# Side chains at the interface of a MucR minibinder

Our target was a bacterial MucR family transcriptional regulator.

Target sequence: MEDHETLVTLTADIVAAHVSNNSVAISDIPLVIRSVHEALTGLSASAEPEPEPQQPAVSVRASVKPDYIVCLEDGKKLTMMRRYLMTNFGMTPDEYRAKWNLPKDYPMTAPNYTEKRRELAKQIGLGTKGRGGGRKPAARGRAKAK

Starting minibinder: SRREMRMYFKDFIKNEIGPYAEIFSRKMVKRFTEIAKDKKAVKGYTIHQLEAMLFIVQAIKEIAKELPKHKRKEFLKEVKDLEKLLKKLIKEKQ

Predicted structure:
């Protein structure tokens, strides 16, 4: 079904039909050819083992810095990556670690930020019953809807 | 320049499609020939659409020249005939 000769023949058919039925600038023709060819290859690949994984935006070692973590998906520098992954890529930390073959203990939060929170939690943990850090003003969010 | 763009396009086809560039090229020429001979469809084409086809055909002509000699003569004739037809159609719409 998906031998390369067949895919190339289909690519040609679709591109010819597209160019003849649409106004395609000459400068855009390479993009049309590439887009159709990649789309057909992708359909064939979904019936076969997956191709090589996406390359990371930076090296894994370079992705963890004291004050930020660099997202391997797009190179964005983040203090906390968990929510960013879900919001922007629909991905949990476990999925992210599995995708990039990362250790189970690979951080989702910049090391310096994690250390500061851990120290604060230790200090607050002695008085958590009466004044825990988890008393952030979530309740005030509704009262400010004016 | 036009020549630089045409050679770029030839190289693009060969690089993107790889070893199957001949099969791609033959299918494109066959489809464009059918399209260019379809009198109803041609009436609806803009000069820009015909020029896009011509650029592709001109790049394919360069690919056809690189074919083994036992395939080259037959395919080059097809490509040159299509090129002539497209140029005629473009002139008629100017």
């Amino acid at each position: 079904m998906e031998d390369h000769e067949t895919l190339v023949t289909l690519t040609a058919d679709i591109v010819a039909a597209h160019v003849s039925n649409n106004s395609v600038a000459i400068s855009d023709i390479p993009l049309v050819i590439r887009s159709v060819h990649e789309a057909l290859t992708g359909l064939s690949a979904s019936a076969e083992p997956e191709p090589e994984p996406q390359q990371p935006a930076v090296s894994v070692r370079a992705s963890v810095k004291p004050d930020y973590i660099v997202c391997l998906e797009d190179g964005k520098k983040l203090t906390m990556m968990r929510r960013y992954l879900m919001t922007n890529f629909g991905m949990t930390p476990d999925e992210y670690r599995a995708k990039w073959n990362l250790p189970k203990d690979y951080p989702m939060t910049a090391p310096n930020y994690t250390e500061k929170r851990r120290e604060l939690a230790k200090q607050i943990g002695l008085g958590t019953k009466g004044r825990g850090g988890g008393r952030k003003p979530a309740a005030r969010g509704r009262a400010k809807a004016k | 320049s036009r020549r630089e763009m045409r050679m770029y396009f030839k190289d693009f086809i060969k690089n993107e499609i790889g070893p199957y560039a001949e099969i791609f090229s033959r299918k494109m020429v066959k489809r464009f020939t059918e399209i260019a001979k379809d009198k109803k469809a041609v009436k609806g084409y803009t000069i820009h659409q015909l020029e896009a086809m011509l650029f592709i055909v001109q790049a394919i002509k360069e690919i056809a020249k690189e074919l083994p000699k036992h395939k080259r003569k037959e395919f080059l004739k097809e490509v040159k005939d299509l090129e002539k037809l497209l140029k005629k159609l473009i002139k008629e719409k100017q």

Every structure here was predicted, and every outcome came from comparing modelled interfaces, so nothing was measured.

## Helix 2 and the loop beyond it

Let's begin with Lys27→Arg, in the binder's second helix. The lysine lay against the target's Thr9, Ala12 and Asp13, forming a salt bridge with the aspartate. This variant ranked higher and became the template, the design on which further mutations were made. Arginine kept the same partners, while binder Ile23 picked up target Val8. Since the charge was unchanged, the gain may have come from better hydrogen-bonding geometry at Asp13.

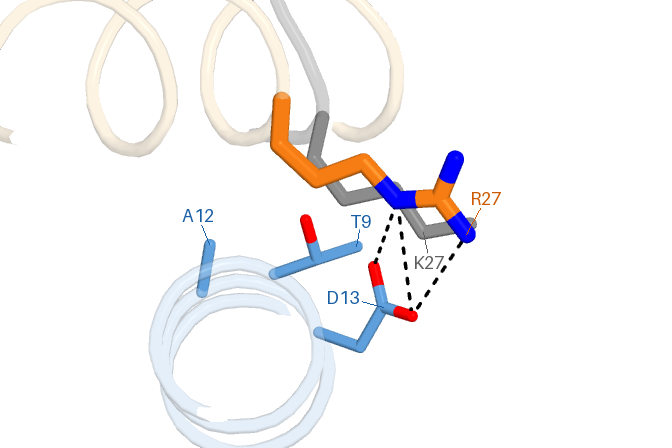
Lys27→Arg, with the old side chain in gray, the new one in orange, and target Thr9, Ala12 and Asp13 in blue. These views use one predicted model apiece and draw its polar contacts as dashes; some don't hold up in repeat predictions, and the text doesn't count them.

Further along that helix came Ile35→Leu, where the isoleucine only grazed target Ala16 and Ser20. The result was a better predicted binder, so leucine was carried forward. It settled against Ser20, although binder Ile56 lost touch with target Val19. Moving the side chain's branch away from the backbone may have suited the helix and eased the fit.

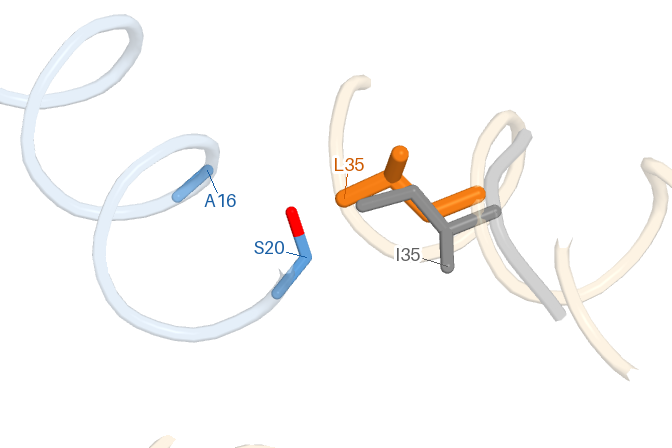
Ile35→Leu beside target Ala16 and Ser20.

Tyr45→Met changed a binder loop residue that also rested on target Ser20. It ranked about the same, and the template stayed. Methionine scarcely reached the serine, and binder Met53 lost it too, while binder Ile56 regained target Val19. Perhaps these changes offset one another.

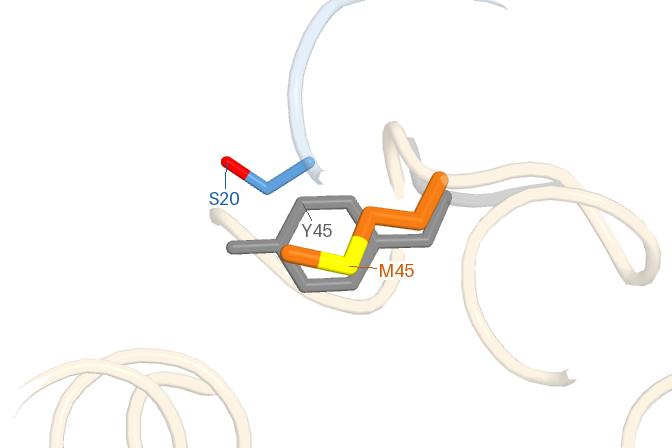
Tyr45→Met near target Ser20, with the old binder laid onto the new pose.

## Helix 1 and the turn into helix 2

Now to the first helix and Ile17→Phe. The isoleucine touched target Val8 and His37. Phenylalanine outperformed it in silico and joined the template. The ring kept both partners and reached target Thr11 and Ile33 as well, while neighboring binder Glu16 packed against His37 and no longer sat near the like charge of target Glu38. The larger side chain probably filled space that isoleucine had left open.

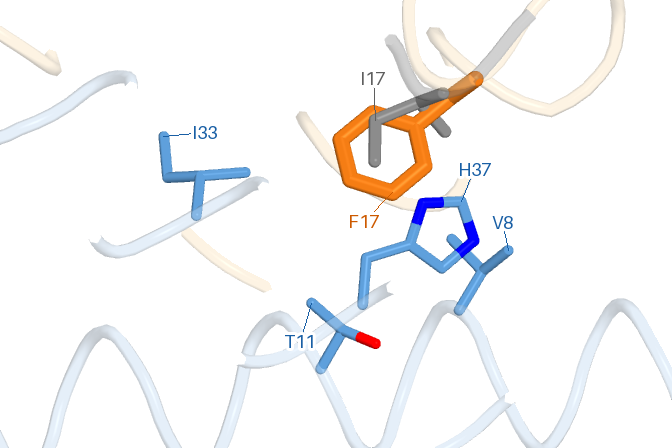
Ile17→Phe among target Val8, Thr11, Ile33 and His37, with the old binder laid onto the new pose.

Met5→Trp put a large ring where methionine had just brushed target Ile26. Predicted binding was essentially unchanged, and the mutation was set aside. Tryptophan found target Ser27, while binder Leu35 slipped off target Ser20. A small polar residue presumably offered the ring little hydrophobic surface to bury.

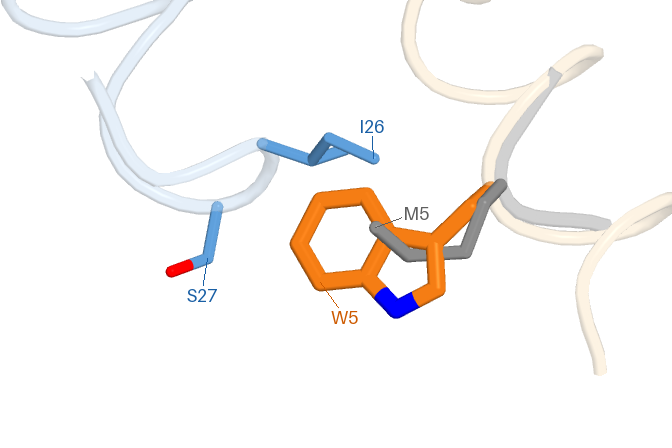
Met5→Trp with target Ile26 and Ser27.

What about Ile23→Lys, at a helix 2 position that leaned on target Glu5? The variant ranked level with the template, which kept its isoleucine. Lysine also lay against the glutamate but formed no salt bridge, and binder Leu35 again left target Ser20. Placing opposite charges side by side was evidently not enough to pair them.

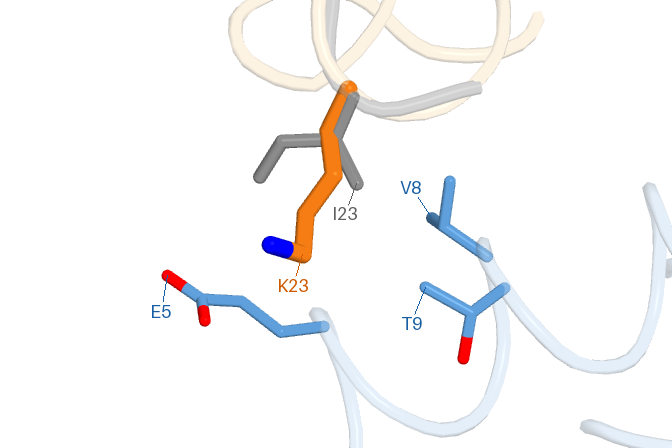
Ile23→Lys near target Glu5, Val8 and Thr9.

In the loop between these helices, Tyr20→Trp replaced a ring that covered target His4, Glu5 and Val8. The mutation was expected neither to help nor to hurt, so tyrosine remained. Tryptophan covered the same residues, suggesting that the smaller ring already did the job.

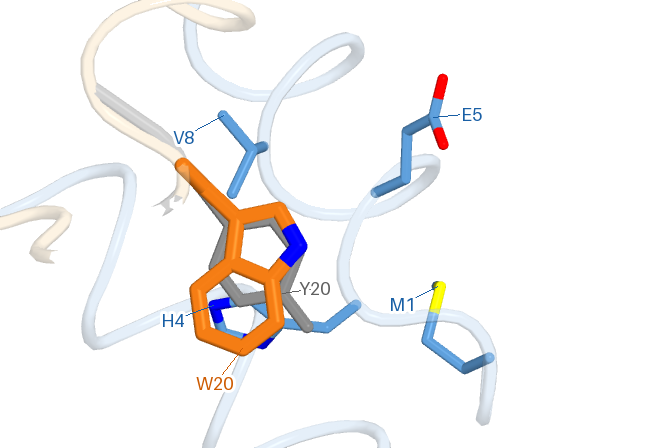
Tyr20→Trp alongside target Met1, His4, Glu5 and Val8.

## The central patch and its polar borders

Next, consider Met28→Trp in helix 2, where methionine nestled against target Ala12, Val15 and Ala16. This was a far poorer predicted binder and was dropped. Tryptophan retained those contacts, added target Ile33 and hydrogen-bonded to the backbone of Ala12, though binder Arg31 came away from Ala16. The contacts alone did not explain so large a fall. Possibly the rigid ring crowded a spot where flexible methionine had let the helices sit close.

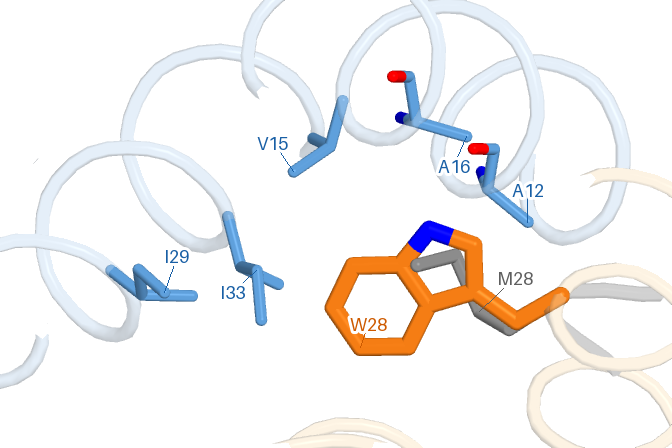
Met28→Trp among target Ala12, Val15, Ala16, Ile29 and Ile33.

Glu16→Phe exchanged a charge for a ring in helix 1. The glutamate lay against target Arg34 and His37, with a salt bridge to the first and a hydrogen bond to the second. The ranking hardly moved, and glutamate stayed. Phenylalanine touched both residues and target Ile33, but the polar bonds vanished, and binder Phe12, Phe17 and Leu35 lost target Arg34, Thr11 and Ser20, respectively. The new packing may have roughly repaid those losses.

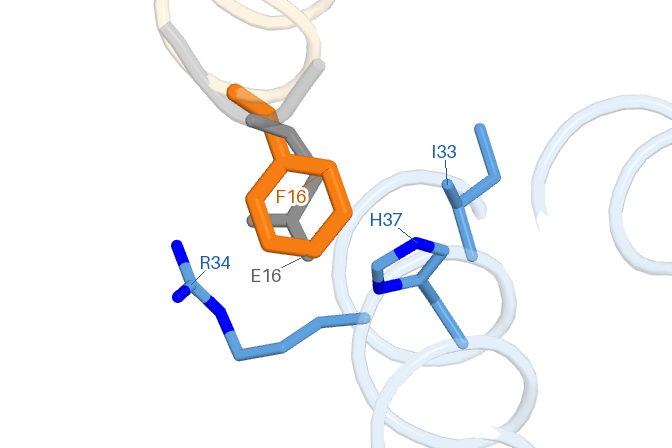
Glu16→Phe facing target Ile33, Arg34 and His37.

Back in helix 2, Phe24→Met altered a residue that spanned target Val8, Thr11, Ala12 and Ile33. The variant underperformed in silico and was not kept. Methionine held only Val8 and Ala12. Binder Met5 gained target Ser27, but packing was lost between binder Glu16 and target Arg34, and between binder Met28 and target Ala16. A slender chain apparently could not cover this patch as a broad ring did.

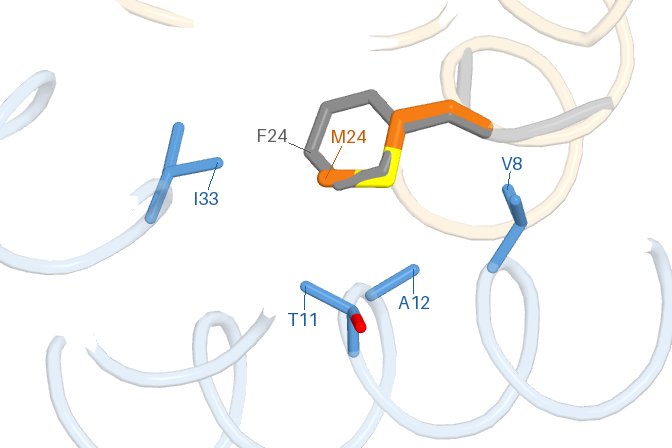
Phe24→Met against target Val8, Thr11, Ala12 and Ile33.

Phe24→Trp presented that same patch with a larger ring. It came out about even, leaving the template as it was. Tryptophan preserved all of phenylalanine's partners, although binder Leu35 lost target Ser20. Either aromatic side chain seemed able to span the site.

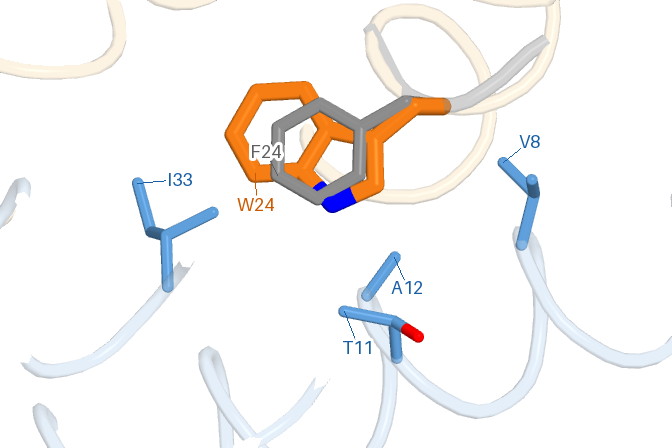
Phe24→Trp with target Val8, Thr11, Ala12 and Ile33.

Arg27→Gln removed the charge from the side chain that ran past target Thr9 and Ala12 to a salt bridge with Asp13. The variant was expected to bind about as well, and arginine was retained. Glutamine touched the same residues and offered Asp13 a hydrogen bond, while binder Leu35 parted from target Ser20. A well-placed donor may therefore have mattered more here than a positive charge.

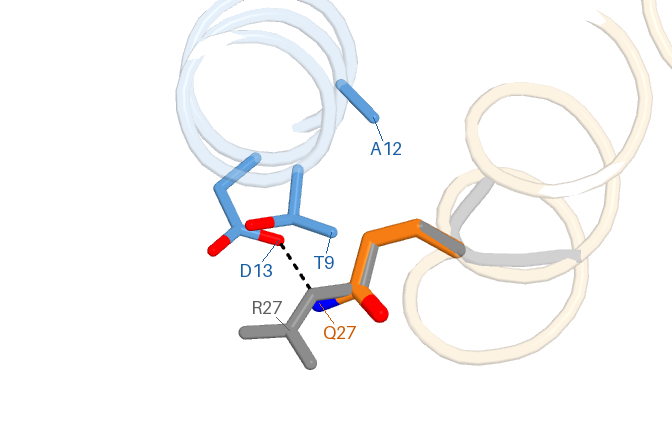
Arg27→Gln beside target Thr9, Ala12 and Asp13.

With Phe24→Ala, a methyl group replaced the ring lying over target Val8, Thr11, Ala12 and Ile33. This variant ranked far lower and was discarded. The prediction could not place the binder reliably, so there were no new contacts to interpret. Most likely, the ring had been a hydrophobic anchor.

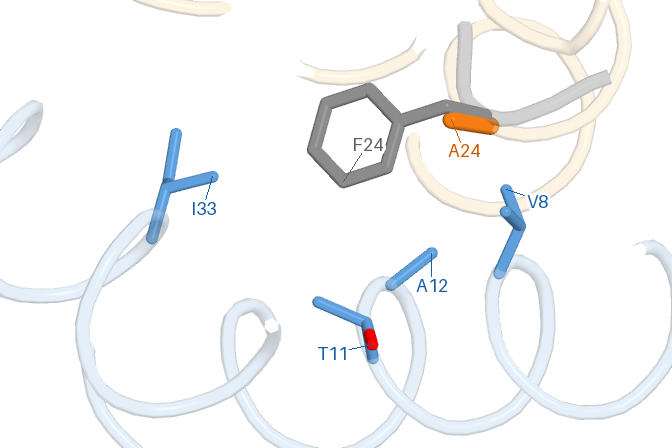
Phe24→Ala, shown with target Val8, Thr11, Ala12 and Ile33.

Over in helix 4, the mutation was Gln49→Trp. Glutamine rested on target Asn22 and hydrogen-bonded to the target backbone there and at Ser20. The variant was expected to be a much weaker binder, and the template stood. Tryptophan lay across target Ser20, Asn21 and Asn22 but kept only the backbone bond to Asn22, and binder Leu35 and Tyr45 both lost Ser20. Its bulk may have disturbed a close polar fit where the target helix ended.

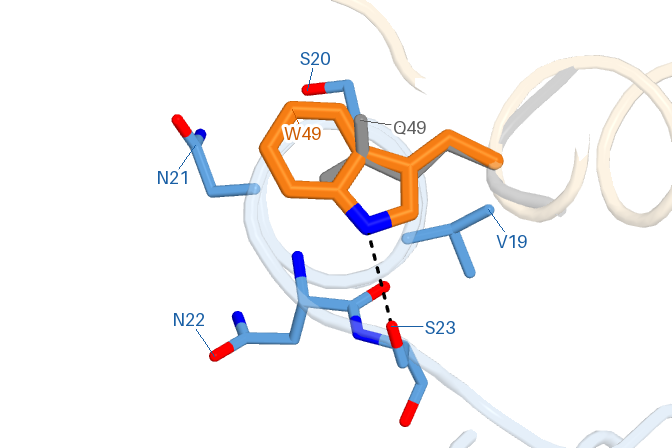
Gln49→Trp near target Val19, Ser20, Asn21, Asn22 and Ser23, with the old binder laid onto the new pose.

## Nonpolar contacts of helices 1 and 2

Phe17→Asn brought a small amide to where the ring met target Val8, Thr11, Ile33 and His37. It was expected to hurt badly and was not adopted. Asparagine barely reached Val8. Binder Glu16 also lost its hold on His37, hydrogen bond included, and binder Met28 left target Val15. A short polar group probably left this largely hydrophobic site unfilled.

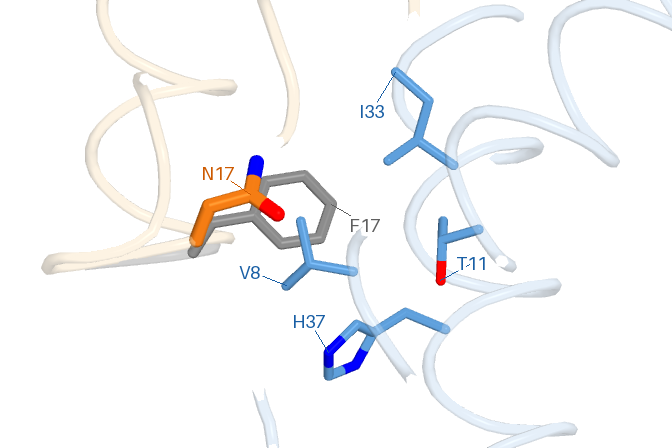
Phe17→Asn among target Val8, Thr11, Ile33 and His37.

Phe17→Asp placed a negative charge among those same target residues. It too ranked far below the template, so phenylalanine stayed. Aspartate made no consistent contact, binder Glu16 lost its salt bridge to target Arg34, and packing shifted around target Ile29 and Pro30. Since neutral asparagine had also fared poorly, the missing ring was a likelier cause than charge alone.

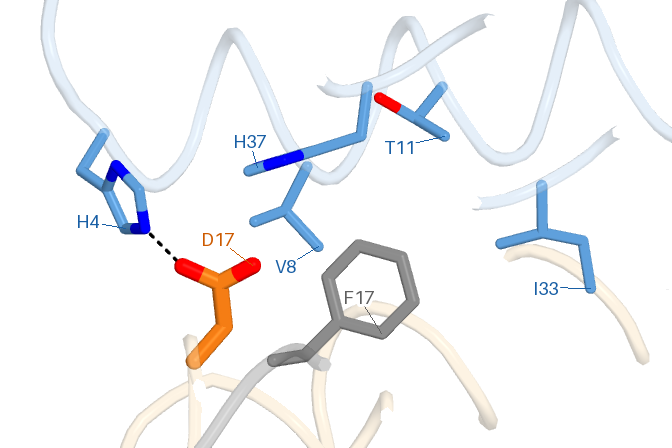
Phe17→Asp with target His4, Val8, Thr11, Ile33 and His37.

Then came Phe24→Gly, at the ring that touched target Val8, Thr11, Ala12 and Ile33. In silico it underperformed by a wide margin and went no further. Glycine only skimmed Val8 and Ala12, and binder Met28 lost target Val15 and Ala16. As with alanine, the patch was probably left uncovered, and glycine may also have loosened the helix.

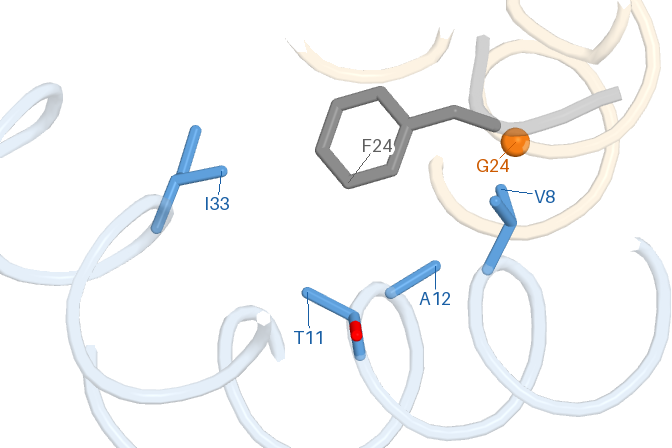
Phe24→Gly opposite target Val8, Thr11, Ala12 and Ile33.

In helix 1, Phe9→Leu replaced a ring that sat against target Ile29 and Pro30. This variant was expected to be a stronger binder and became the template. Leucine touched only Ile29, while binder Tyr8 took up Pro30. Elsewhere, binder Leu35 and Gln49 stopped packing against target Ser20 and Asn22, respectively. The contacts gave no clear reason for the gain, though a smaller side chain may have let its neighbors settle better.

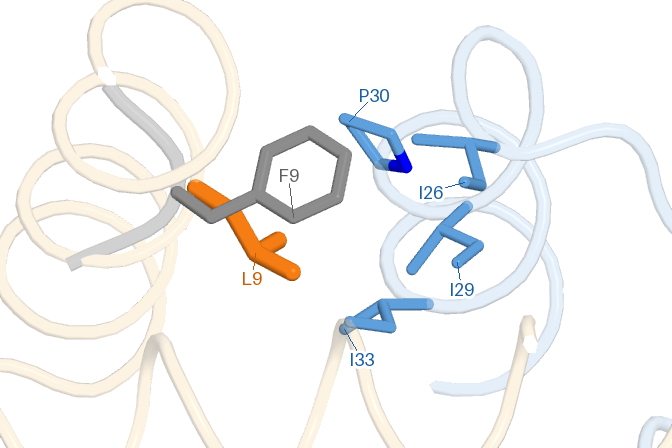
Phe9→Leu near target Ile26, Ile29, Pro30 and Ile33.

## The interface as a whole

The best design overall carried Phe9→Leu/Ile17→Phe/Lys27→Arg/Ile35→Leu. It ranked far higher than the starting binder, and its interface was predicted with confidence.

Final sequence: SRREMRMYLKDFIKNEFGPYAEIFSRRMVKRFTELAKDKKAVKGYTIHQLEAMLFIVQAIKEIAKELPKHKRKEFLKEVKDLEKLLKKLIKEKQ

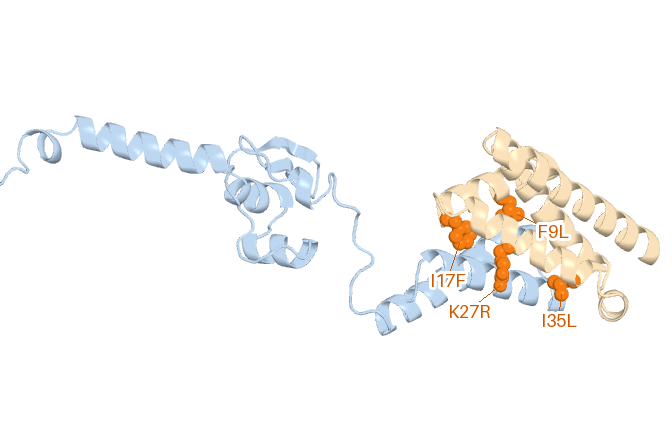
The final complex, with the target in pale blue, the binder in pale orange, and the side chains that differ from the start as orange spheres.

So what did this target want? Above all, the predictions favored aromatic rings at binder positions 17 and 24, over the patch around target Val8, Thr11 and Ile33. Phenylalanine served at both, and tryptophan did equally well at 24. Around them, the predictions preferred moderately sized nonpolar side chains: methionine at 28 and leucine at 9 and 35.

At the polar borders, they favored arginine or glutamine at binder position 27, facing target Asp13, and glutamine at 49 to bond with the target backbone. Binder positions 5, 16, 20, 23 and 45 each tolerated the one substitution tried, without gain.

The choices to avoid, by these predictions, were short polar residues at 17, smaller nonaromatic residues at 24, and tryptophan at 28 or 49. In these models, touching more of the target seemed to help only where there was room for the side chain.